Researcher: The target is the Sporulation initiation factor Spo0A C-terminal domain-containing protein from Lachnospiraceae: MTLEEVLMEVHYLKSYKGYPCLVSCVKRVVEDETRLCEIRKRVYLPVAEEQGIKLQNLEKNLRTVRDVFQMRGGIKMLEKHLGGKHEFFIYPRELIEALADCITNE

The starting antibody Fv, numbered sequentially along each chain: VH: QVQLVESGPEMRKPGESLKISCKTSGYSFKDYYIAWVRQLPGKGLQWMGIINANTGKARYHPSVQGHVTMSTDSSLTTAYLQWSSLKASDTGIYYCARNLSRRSRLSYLGSWGQGTLVTVSS VL: DIQLTQSPDSLAVSLGERATINCKSSQSLVISSVELNALAWYQHKSGQPPKLLFFWASRRASGVSDRFSGSGSGTDFTLTIDNLQAEDVALYYCQHYLRTPSNFGQGTKLEIK

Co-folded model of the target and the binder:
């Protein structure tokens, strides 16, 4: 299942502000998973610069994406790509990690 | 430090069985896929397949599907490659290798064993 | 299955010069959702296991000299070795990992002229 297919399943449209933010974050984690250890410095800041927005706005966009995924069944859909049991996404990082795992893992 | 140490050279006749091993250390065994890559005489590298050390699920190159079996033993942090009936055309060097990235089935291989020479002749 | 064809099969290059090895895929290697090219390069010296040089086409693996560079996208990829040294004599392979089987190219033998 591609990242685009997962986003379509939760009805997260390409026209949403968070779409390019999320995709770029997931790309950087797929490229190098060690970036998760310093996600603000190694993922969020570069993406904010690429998108021409402030870091605070990027993080806000990512929180909105997390909330949409949570409300639209994202936990259940990504269940096998989440480490341990999850009742909800606490941080956008958890969603980004699960989506990267969806691309790279079985 | 990540290490993959393969079992020693093997000599066999056609029709015999063989199981070679790849003992790993320096990382969490279940977190990474293990691939097997061989080099037959006069040939280049051939990707043979990959096994998920967490689930034990393997995927094989069609040319070896049904001829070899990949397995793991988590308690020994060891991957195995096994033939039930060797052919002379199996003669070659067999490498185990670990995927570079954690939990990734995308088979780009960062750490390699030293290779196991398998010789199959009458 | 995806086929990888390297060119040339062998080449000889003078010390200090540039070696260029090409890899052509029968299909695009792009993971479209993240726009990453699923292509790696390896160096294989006699008596040693293969060594990963690049992954995602252009991302250098740890411990690989900056004289090496990887480039290309889609179906056409290039490994470049600048300022060639004697220690660079080896077989070089591209490999894709877009899907199973994750095939290697046929290899390119690099020698000193």
């Amino acid at each position: 299942m591609t990242l685009e297919e997962v986003l379509m399943e939760v009805h997260y449209l390409k026209s949403y502000k968070g779409y390019p933010c999320l995709v770029s974050c997931v790309k950087r984690v797929v490229e190098d998973e060690t970036r998760l250890c310093e996600i603000r410095k190694r993922v969020y800041l570069p993406v904010a610069e690429e998108q021409g927005i402030k870091l605070q706005n990027l993080e806000k966009n990512l929180r909105t994406v997390r909330d949409v995924f949570q409300m639209r069944g994202g936990i259940k859909m990504l269940e096998k790509h989440l480490g341990g049991k999850h009742e909800f996404f606490i941080y956008p990082r958890e969603l980004i990690e699960a989506l990267a795992d969806c691309i790279t893992n079985e | 430090q990540v290490q993959l140490v393969e079992s020693g050279p093997e000599m066999r006749k056609p029709g015999e069985s063989l199981k070679i091993s790849c003992k790993t250390s320096g990382y969490s065994f279940k977190d990474y896929y293990i691939a097997w890559v061989r080099q037959l005489p006069g040939k280049g590298l051939q990707w043979m397949g990959i096994i998920n050390a967490n689930t034990g699920k393997a995927r094989y190159h069609p040319s070896v599907q049904g001829h070899v079996t990949m397995s793991t033993d988590s308690s020994l942090t060891t991957a195995y490659l096994q033939w039930s009936s060797l052919k002379a055309s199996d003669t070659g060097i067999y490498y185990c290798a670990r995927n570079l990235s954690r939990r990734s089935r995308l088979s780009y291989l960062g750490s390699w064993g030293q290779g196991t020479l398998v010789t199959v002749s009458s | 299955d995806i086929q990888l064809t390297q060119s040339p099969d062998s080449l000889a290059v003078s010390l200090g010069e540039r070696a260029t090895i090409n890899c052509k895929s029968s299909q695009s290697l792009v993971i479209s959702s993240v726009e990453l090219n699923a292509l790696a390069w390896y160096q294989h010296k006699s008596g040693q296991p293969p060594k990963l040089l690049f992954f995602w086409a252009s991302r250098r693996a740890s411990g690989v000299s900056d004289r090496f560079s990887g480039s290309g996208s889609g179906t056409d990829f290039t490994l470049t070795i600048d300022n060639l040294q004697a220690e660079d004599v080896a077989l070089y392979y591209c490999q894709h990992y877009l899907r199973t089987p994750s095939n290697f190219g046929q290899g390119t033998k690099l020698e000193i002229k």

Modeller: All structures and changes in binding here are predicted, not measured.

Researcher: The first round swaps heavy Y to K at position 32, Y to D at 33, S to N at 101 and R to K at 105. Is affinity expected to increase?

Modeller: No, a decrease is expected. Heavy position 33, in CDR-H1, loses its hydrogen bond to target N105. In CDR-H3, K105 still rests against the target's tail but lacks the arginine's bonds to target I103 and T104. A new salt bridge from heavy R103 to target E33 apparently cannot compensate.

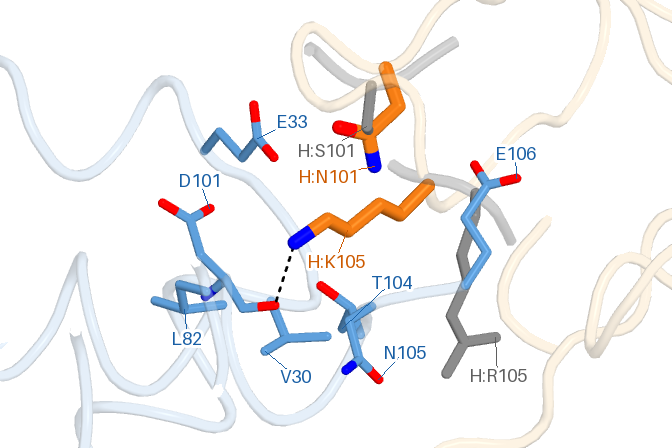
Heavy R to K at 105 and S to N at 101 near target E33, T104 and N105, with old side chains gray, new ones orange and the target blue. The close-ups each come from a single predicted structure, whose polar contacts are dashed; the discussion ignores those that don't recur across predictions.

Researcher: Sort heavy S to F at position 101: stronger binder, weaker binder or no change.

Modeller: Predicted weaker. Serine only grazes target E33, whereas phenylalanine presses against D32 and E33. A nonpolar ring probably makes a poor neighbour for two carboxylates.

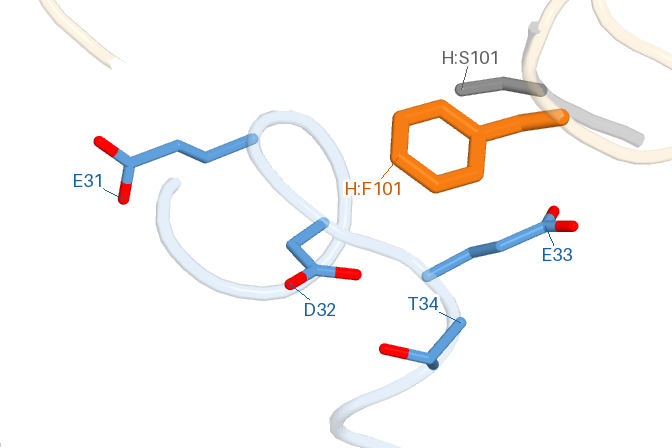
Heavy S to F at 101 beside target D32 and E33.

Researcher: What about heavy S to R at position 101, R to S at 105 and L to F at 106, with light R to K at 59? Worth it?

Modeller: Probably; a gain is predicted, making this the incumbent. Heavy R101 hydrogen bonds to the backbone of target V29 and V30, at a helix end where free carbonyls typically welcome a positive donor. Heavy S105 bonds along target T104 to E106, and heavy F106 extends its packing from target T104 to I103 and N105. Light K59 keeps the salt bridge to target D32. The credit belongs to the set.

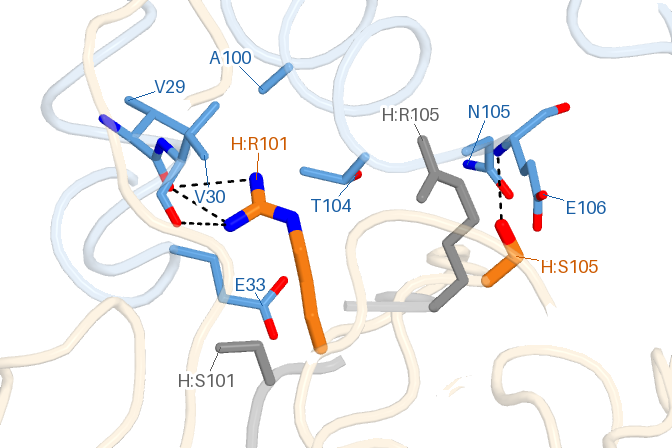
Heavy R to S at 105 and S to R at 101 with target V29, V30 and T104 to E106.

Researcher: Is heavy S to T at position 104, with light S to Y at 33, L to Q at 36 and W to F at 56, a downgrade?

Modeller: Yes, a large predicted one, with no reliable binding arrangement. In the incumbent, heavy S104 bonds to target T104, light S33 touches target L3, and light L36 and W56 cover target V30 and E31. Phenylalanine cannot make tryptophan's hydrogen bond to the V30 backbone, though any of these swaps could be responsible.

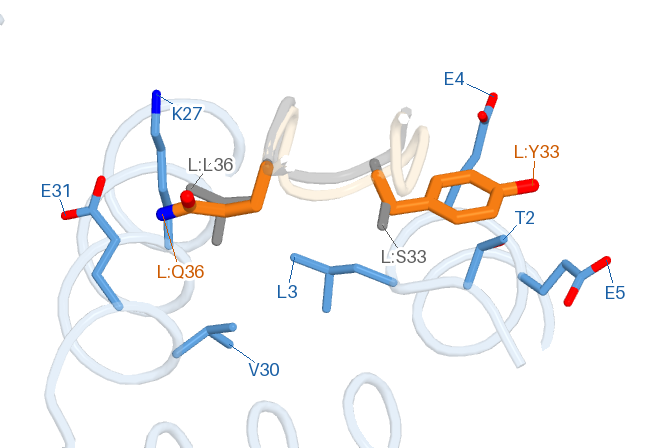
Light S to Y at 33 and L to Q at 36, overlaid on the incumbent's pose near target L3, K27 and V30.

Researcher: After heavy S to T at position 28 and R to N at 103, with light K to T at 59 and T to S at 100, is binding more or less avid?

Modeller: Much less, by prediction. Light position 59 loses its salt bridge to target D32, light 100 its bonds to target E106, and heavy 103 its backbone bond to target N105. Heavy R59's salt bridge to E106 goes too. Both acidic anchors loosen together, which may explain the drop.

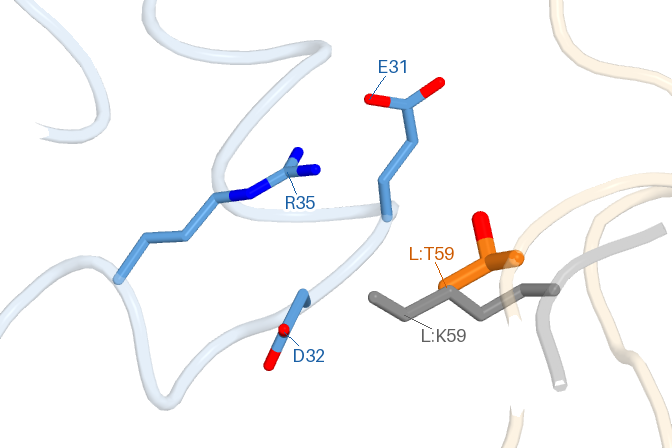
Light K to T at 59 near target E31, D32 and R35.

Researcher: Is light L to H at position 36 expected to raise affinity?

Modeller: No; a steep fall is expected, and the complex cannot be placed confidently. This CDR-L1 leucine lies against target K27, V30 and E31. Their hydrocarbon portions probably suit it better than a polar, rigid ring.

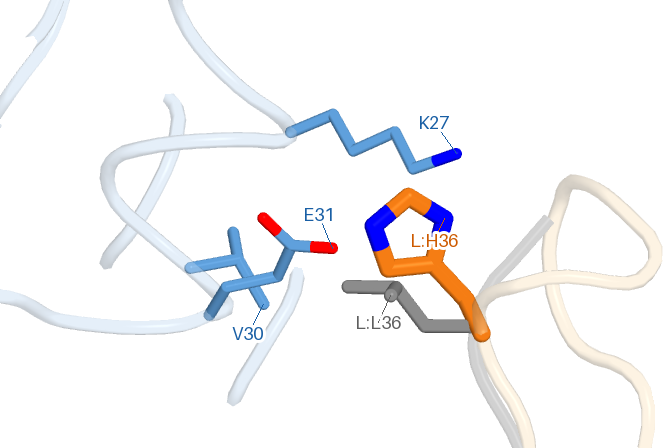
Light L to H at 36, overlaid on the incumbent's pose beside target K27, V30 and E31.

Researcher: Which bin for heavy F to V at position 106: stronger, weaker or unchanged?

Modeller: Weaker, as modelled. The ring covers target I103, T104 and N105, while valine just brushes the last two. Neighbouring heavy S105 also loses its backbone bond to target T104, suggesting that the bulk helps seat the loop.

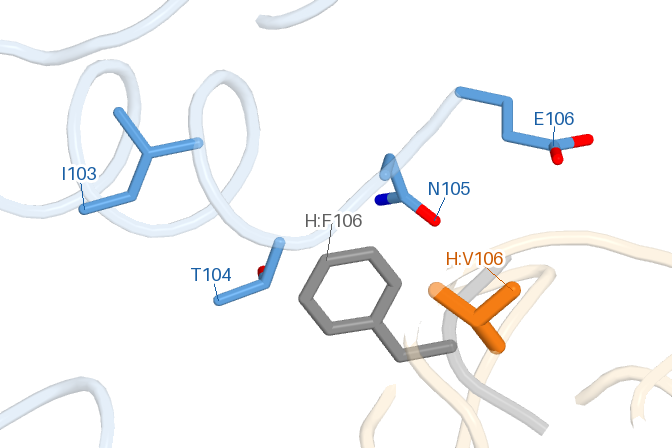
Heavy F to V at 106 beside target I103, T104 and N105.

Researcher: Are heavy R to E at position 101, S to R at 105 and F to R at 106, with light K to R at 59, worthwhile?

Modeller: Probably not; predicted binding falls sharply, without a dependable pose. Glutamate cannot donate heavy R101's hydrogen bonds and would bring negative charge toward target E33. The phenylalanine's packing is also given up, so the cause is not isolated.

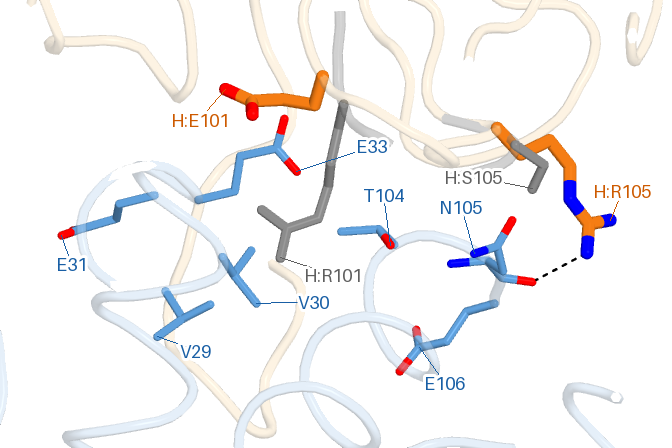
Heavy R to E at 101 and S to R at 105 with target V30, E33 and T104 to E106.

Researcher: Would heavy R to I at position 103 and S to T at 104, with light I to V at 31 and E to P at 35, be a downgrade?

Modeller: Yes, a severe one in the prediction, with no trustworthy pose. The original light residues hardly contact the target, whereas the heavy pair bond to target N105 and T104. Two beta-branched residues might distort CDR-H3, but the light swaps could also matter.

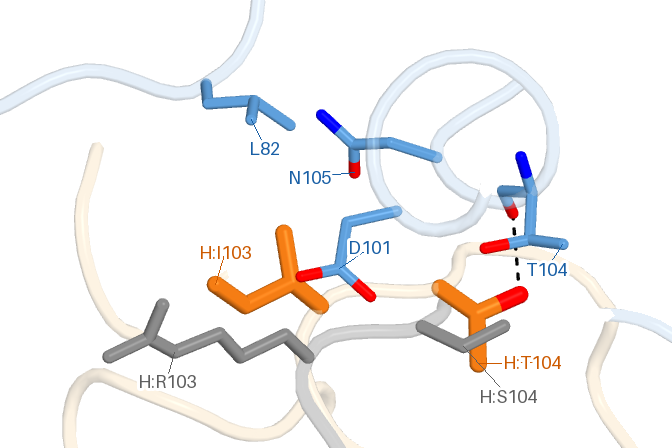
Heavy R to I at 103 and S to T at 104 near target D101, T104 and N105.

Researcher: Does heavy R to L at position 101 bind more or less avidly?

Modeller: Far less, the prediction suggests. Leucine still meets target E33 and T104 but cannot bond to the V29 and V30 backbone, and packing on target N105 and E31 is lost elsewhere. This lone swap suggests that arginine's polar, charged tip matters beyond filling space.

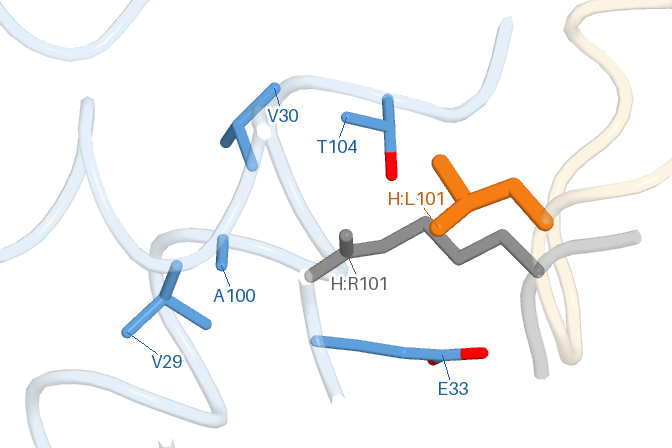
Heavy R to L at 101 with target V29, V30, E33 and T104.

Researcher: Should affinity rise with heavy S to T at position 104 and S to R at 105, plus light S to D at 33 and W to R at 56?

Modeller: No, a major decrease is expected, and no convincing complex emerges. The swaps alter both serines holding the target's tail, put a charge beside target L3, and remove the tryptophan covering target V30. Their separate effects are unknown.

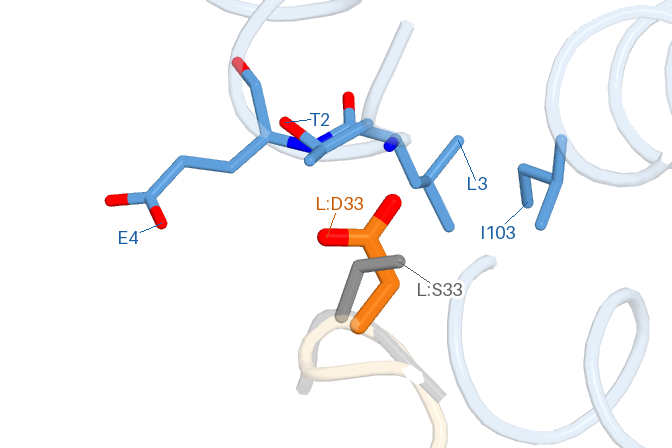
Light S to D at 33, overlaid on the incumbent's pose near target T2, L3 and E4.

Researcher: Sort heavy F to W at position 106, with light L to Y at 36, R to K at 99 and T to Y at 100.

Modeller: Predicted much weaker. Light Y36 gains a bond to target K27's backbone but leaves V30. Heavy W106 reaches target V30 while leaving I103 and N105, and light Y100 loses threonine's bonds to target E106. The larger rings seem to unsettle the hold on the tail.

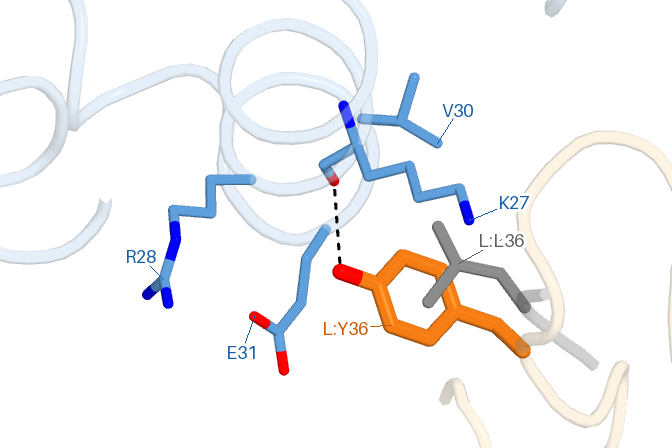
Light L to Y at 36 beside target K27, V30 and E31.

Researcher: Is it worth swapping heavy R to Y at position 103 and Y to F at 108, with light E to P at 35 and F to Y at 55?

Modeller: Probably not; binding is predicted to fall. Heavy Y103 keeps the backbone bond to target N105 but removes a positive charge near target D101. The other positions make only glancing contact, yet light S33 and V34 lose packing on target L3 and I103, perhaps because proline reshapes CDR-L1.

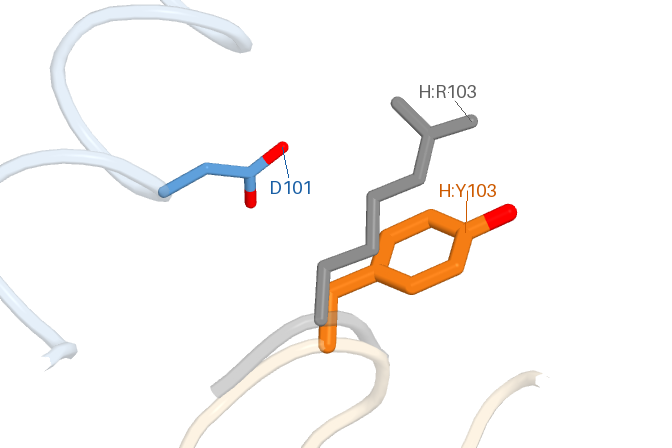
Heavy R to Y at 103 near target D101.

Researcher: Is light I to L at position 31 a downgrade?

Modeller: No, a predicted upgrade, and the new incumbent. Isoleucine skims target I103; leucine skims both I103 and V30. Its shape may suit that nonpolar patch, but such faint contacts hardly explain the gain, especially as heavy Y33 loses its bond to target N105.

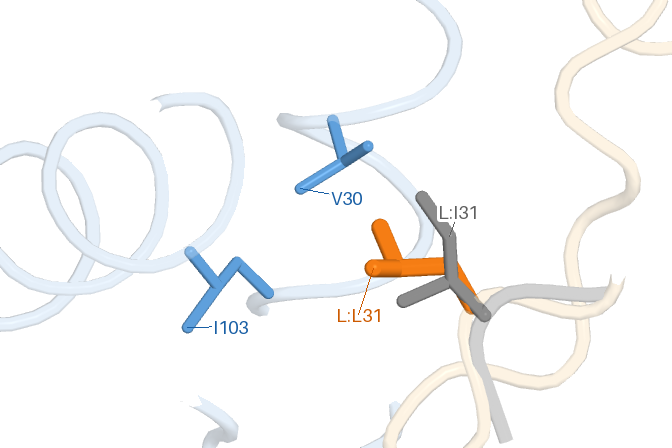
Light I to L at 31 near target V30 and I103.

Researcher: After heavy R to Y at position 59 and R to M at 102, with light L to Q at 36 and F to P at 55, is binding more or less avid?

Modeller: Much less in the model, which finds no secure pose. The arginines form salt bridges to target E106 and E97 respectively, which neutral replacements cannot. Light 36 also turns polar, and proline could disturb the framework at light 55.

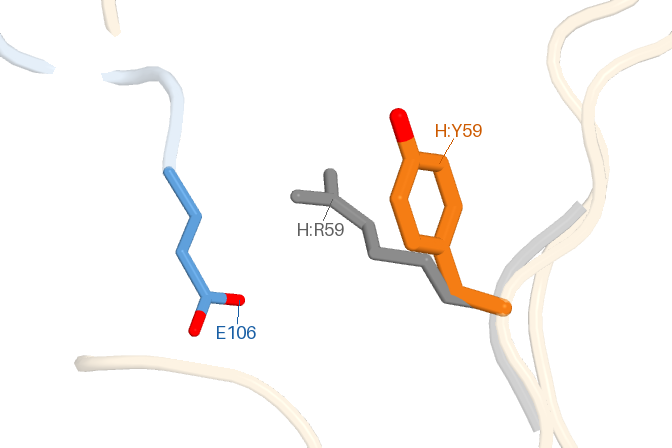
Heavy R to Y at 59, overlaid on the incumbent's pose beside target E106.

Researcher: Is an increase expected from heavy R to T at position 101 and S to N at 104, with light V to I at 34 and L to Y at 36?

Modeller: No, a large decrease is expected, with the placement unresolved. Threonine is probably too short for arginine's bonds to target V29 and V30. The light swaps may also crowd target K27, against which both original residues sit.

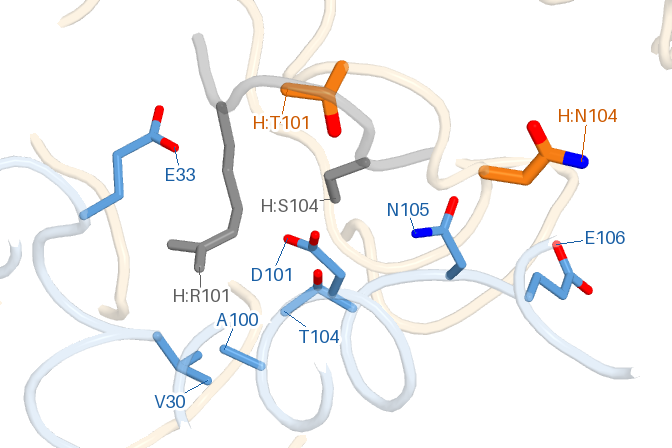
Heavy R to T at 101 and S to N at 104 with target V30, E33 and T104.

Researcher: Which bin for heavy Y to W at position 33 and Y to I at 108, with light L to V at 29 and E to D at 35?

Modeller: Predicted stronger, so it becomes the incumbent. Heavy W33 and light D35 only graze target N105 and K27, like their predecessors, and the other two make no lasting contact. Heavy R102 gains packing and a salt bridge with target E33, so the benefit may be indirect.

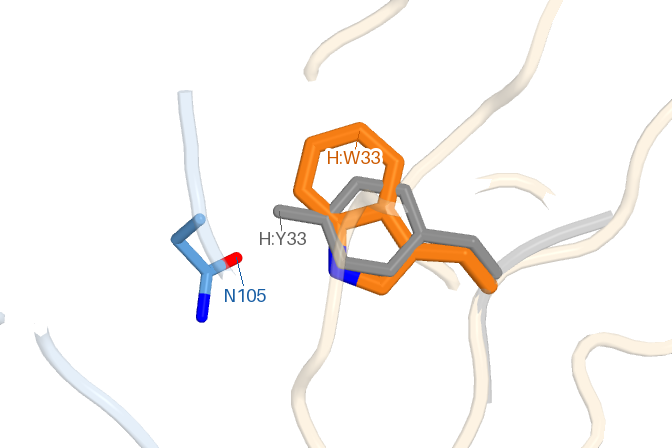
Heavy Y to W at 33 near target N105.

Researcher: Which design is best overall?

Modeller: That one, carrying the swaps from rounds three, fourteen and seventeen. It is predicted to bind far better than the start, with a confidently modelled interface: VH: QVQLVESGPEMRKPGESLKISCKTSGYSFKDYWIAWVRQLPGKGLQWMGIINANTGKARYHPSVQGHVTMSTDSSLTTAYLQWSSLKASDTGIYYCARNLRRRSSFSILGSWGQGTLVTVSS VL: DIQLTQSPDSLAVSLGERATINCKSSQSVVLSSVDLNALAWYQHKSGQPPKLLFFWASKRASGVSDRFSGSGSGTDFTLTIDNLQAEDVALYYCQHYLRTPSNFGQGTKLEIK

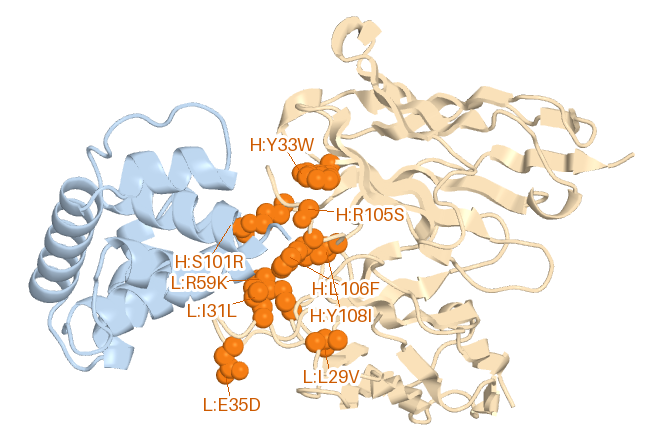
The final complex, with the target pale blue, the binder pale orange and side chains differing from the start as orange spheres.

Researcher: What does this target want from a binder?

Modeller: The predictions favor arginine at heavy 101, bonding to the backbone of target V29 and V30, and phenylalanine at heavy 106 against the tail. Light 36 is best served by leucine on the target's K27 to E31 helix, with leucine also at light 31. Single swaps support each of these.

Less directly, they favor positive partners for the target's acids: heavy R59 for E106, heavy R102 for E33 and E97, heavy R103 for E97 and D101, and light K59 for D32. Small polar heavy S104, heavy S105 and light T100 bond along the tail, while light V34 and W56 pack on the helix.

They disfavor nonpolar or acidic residues at heavy 101, valine at heavy 106, polar or aromatic replacements at light 36, and removing salt bridges.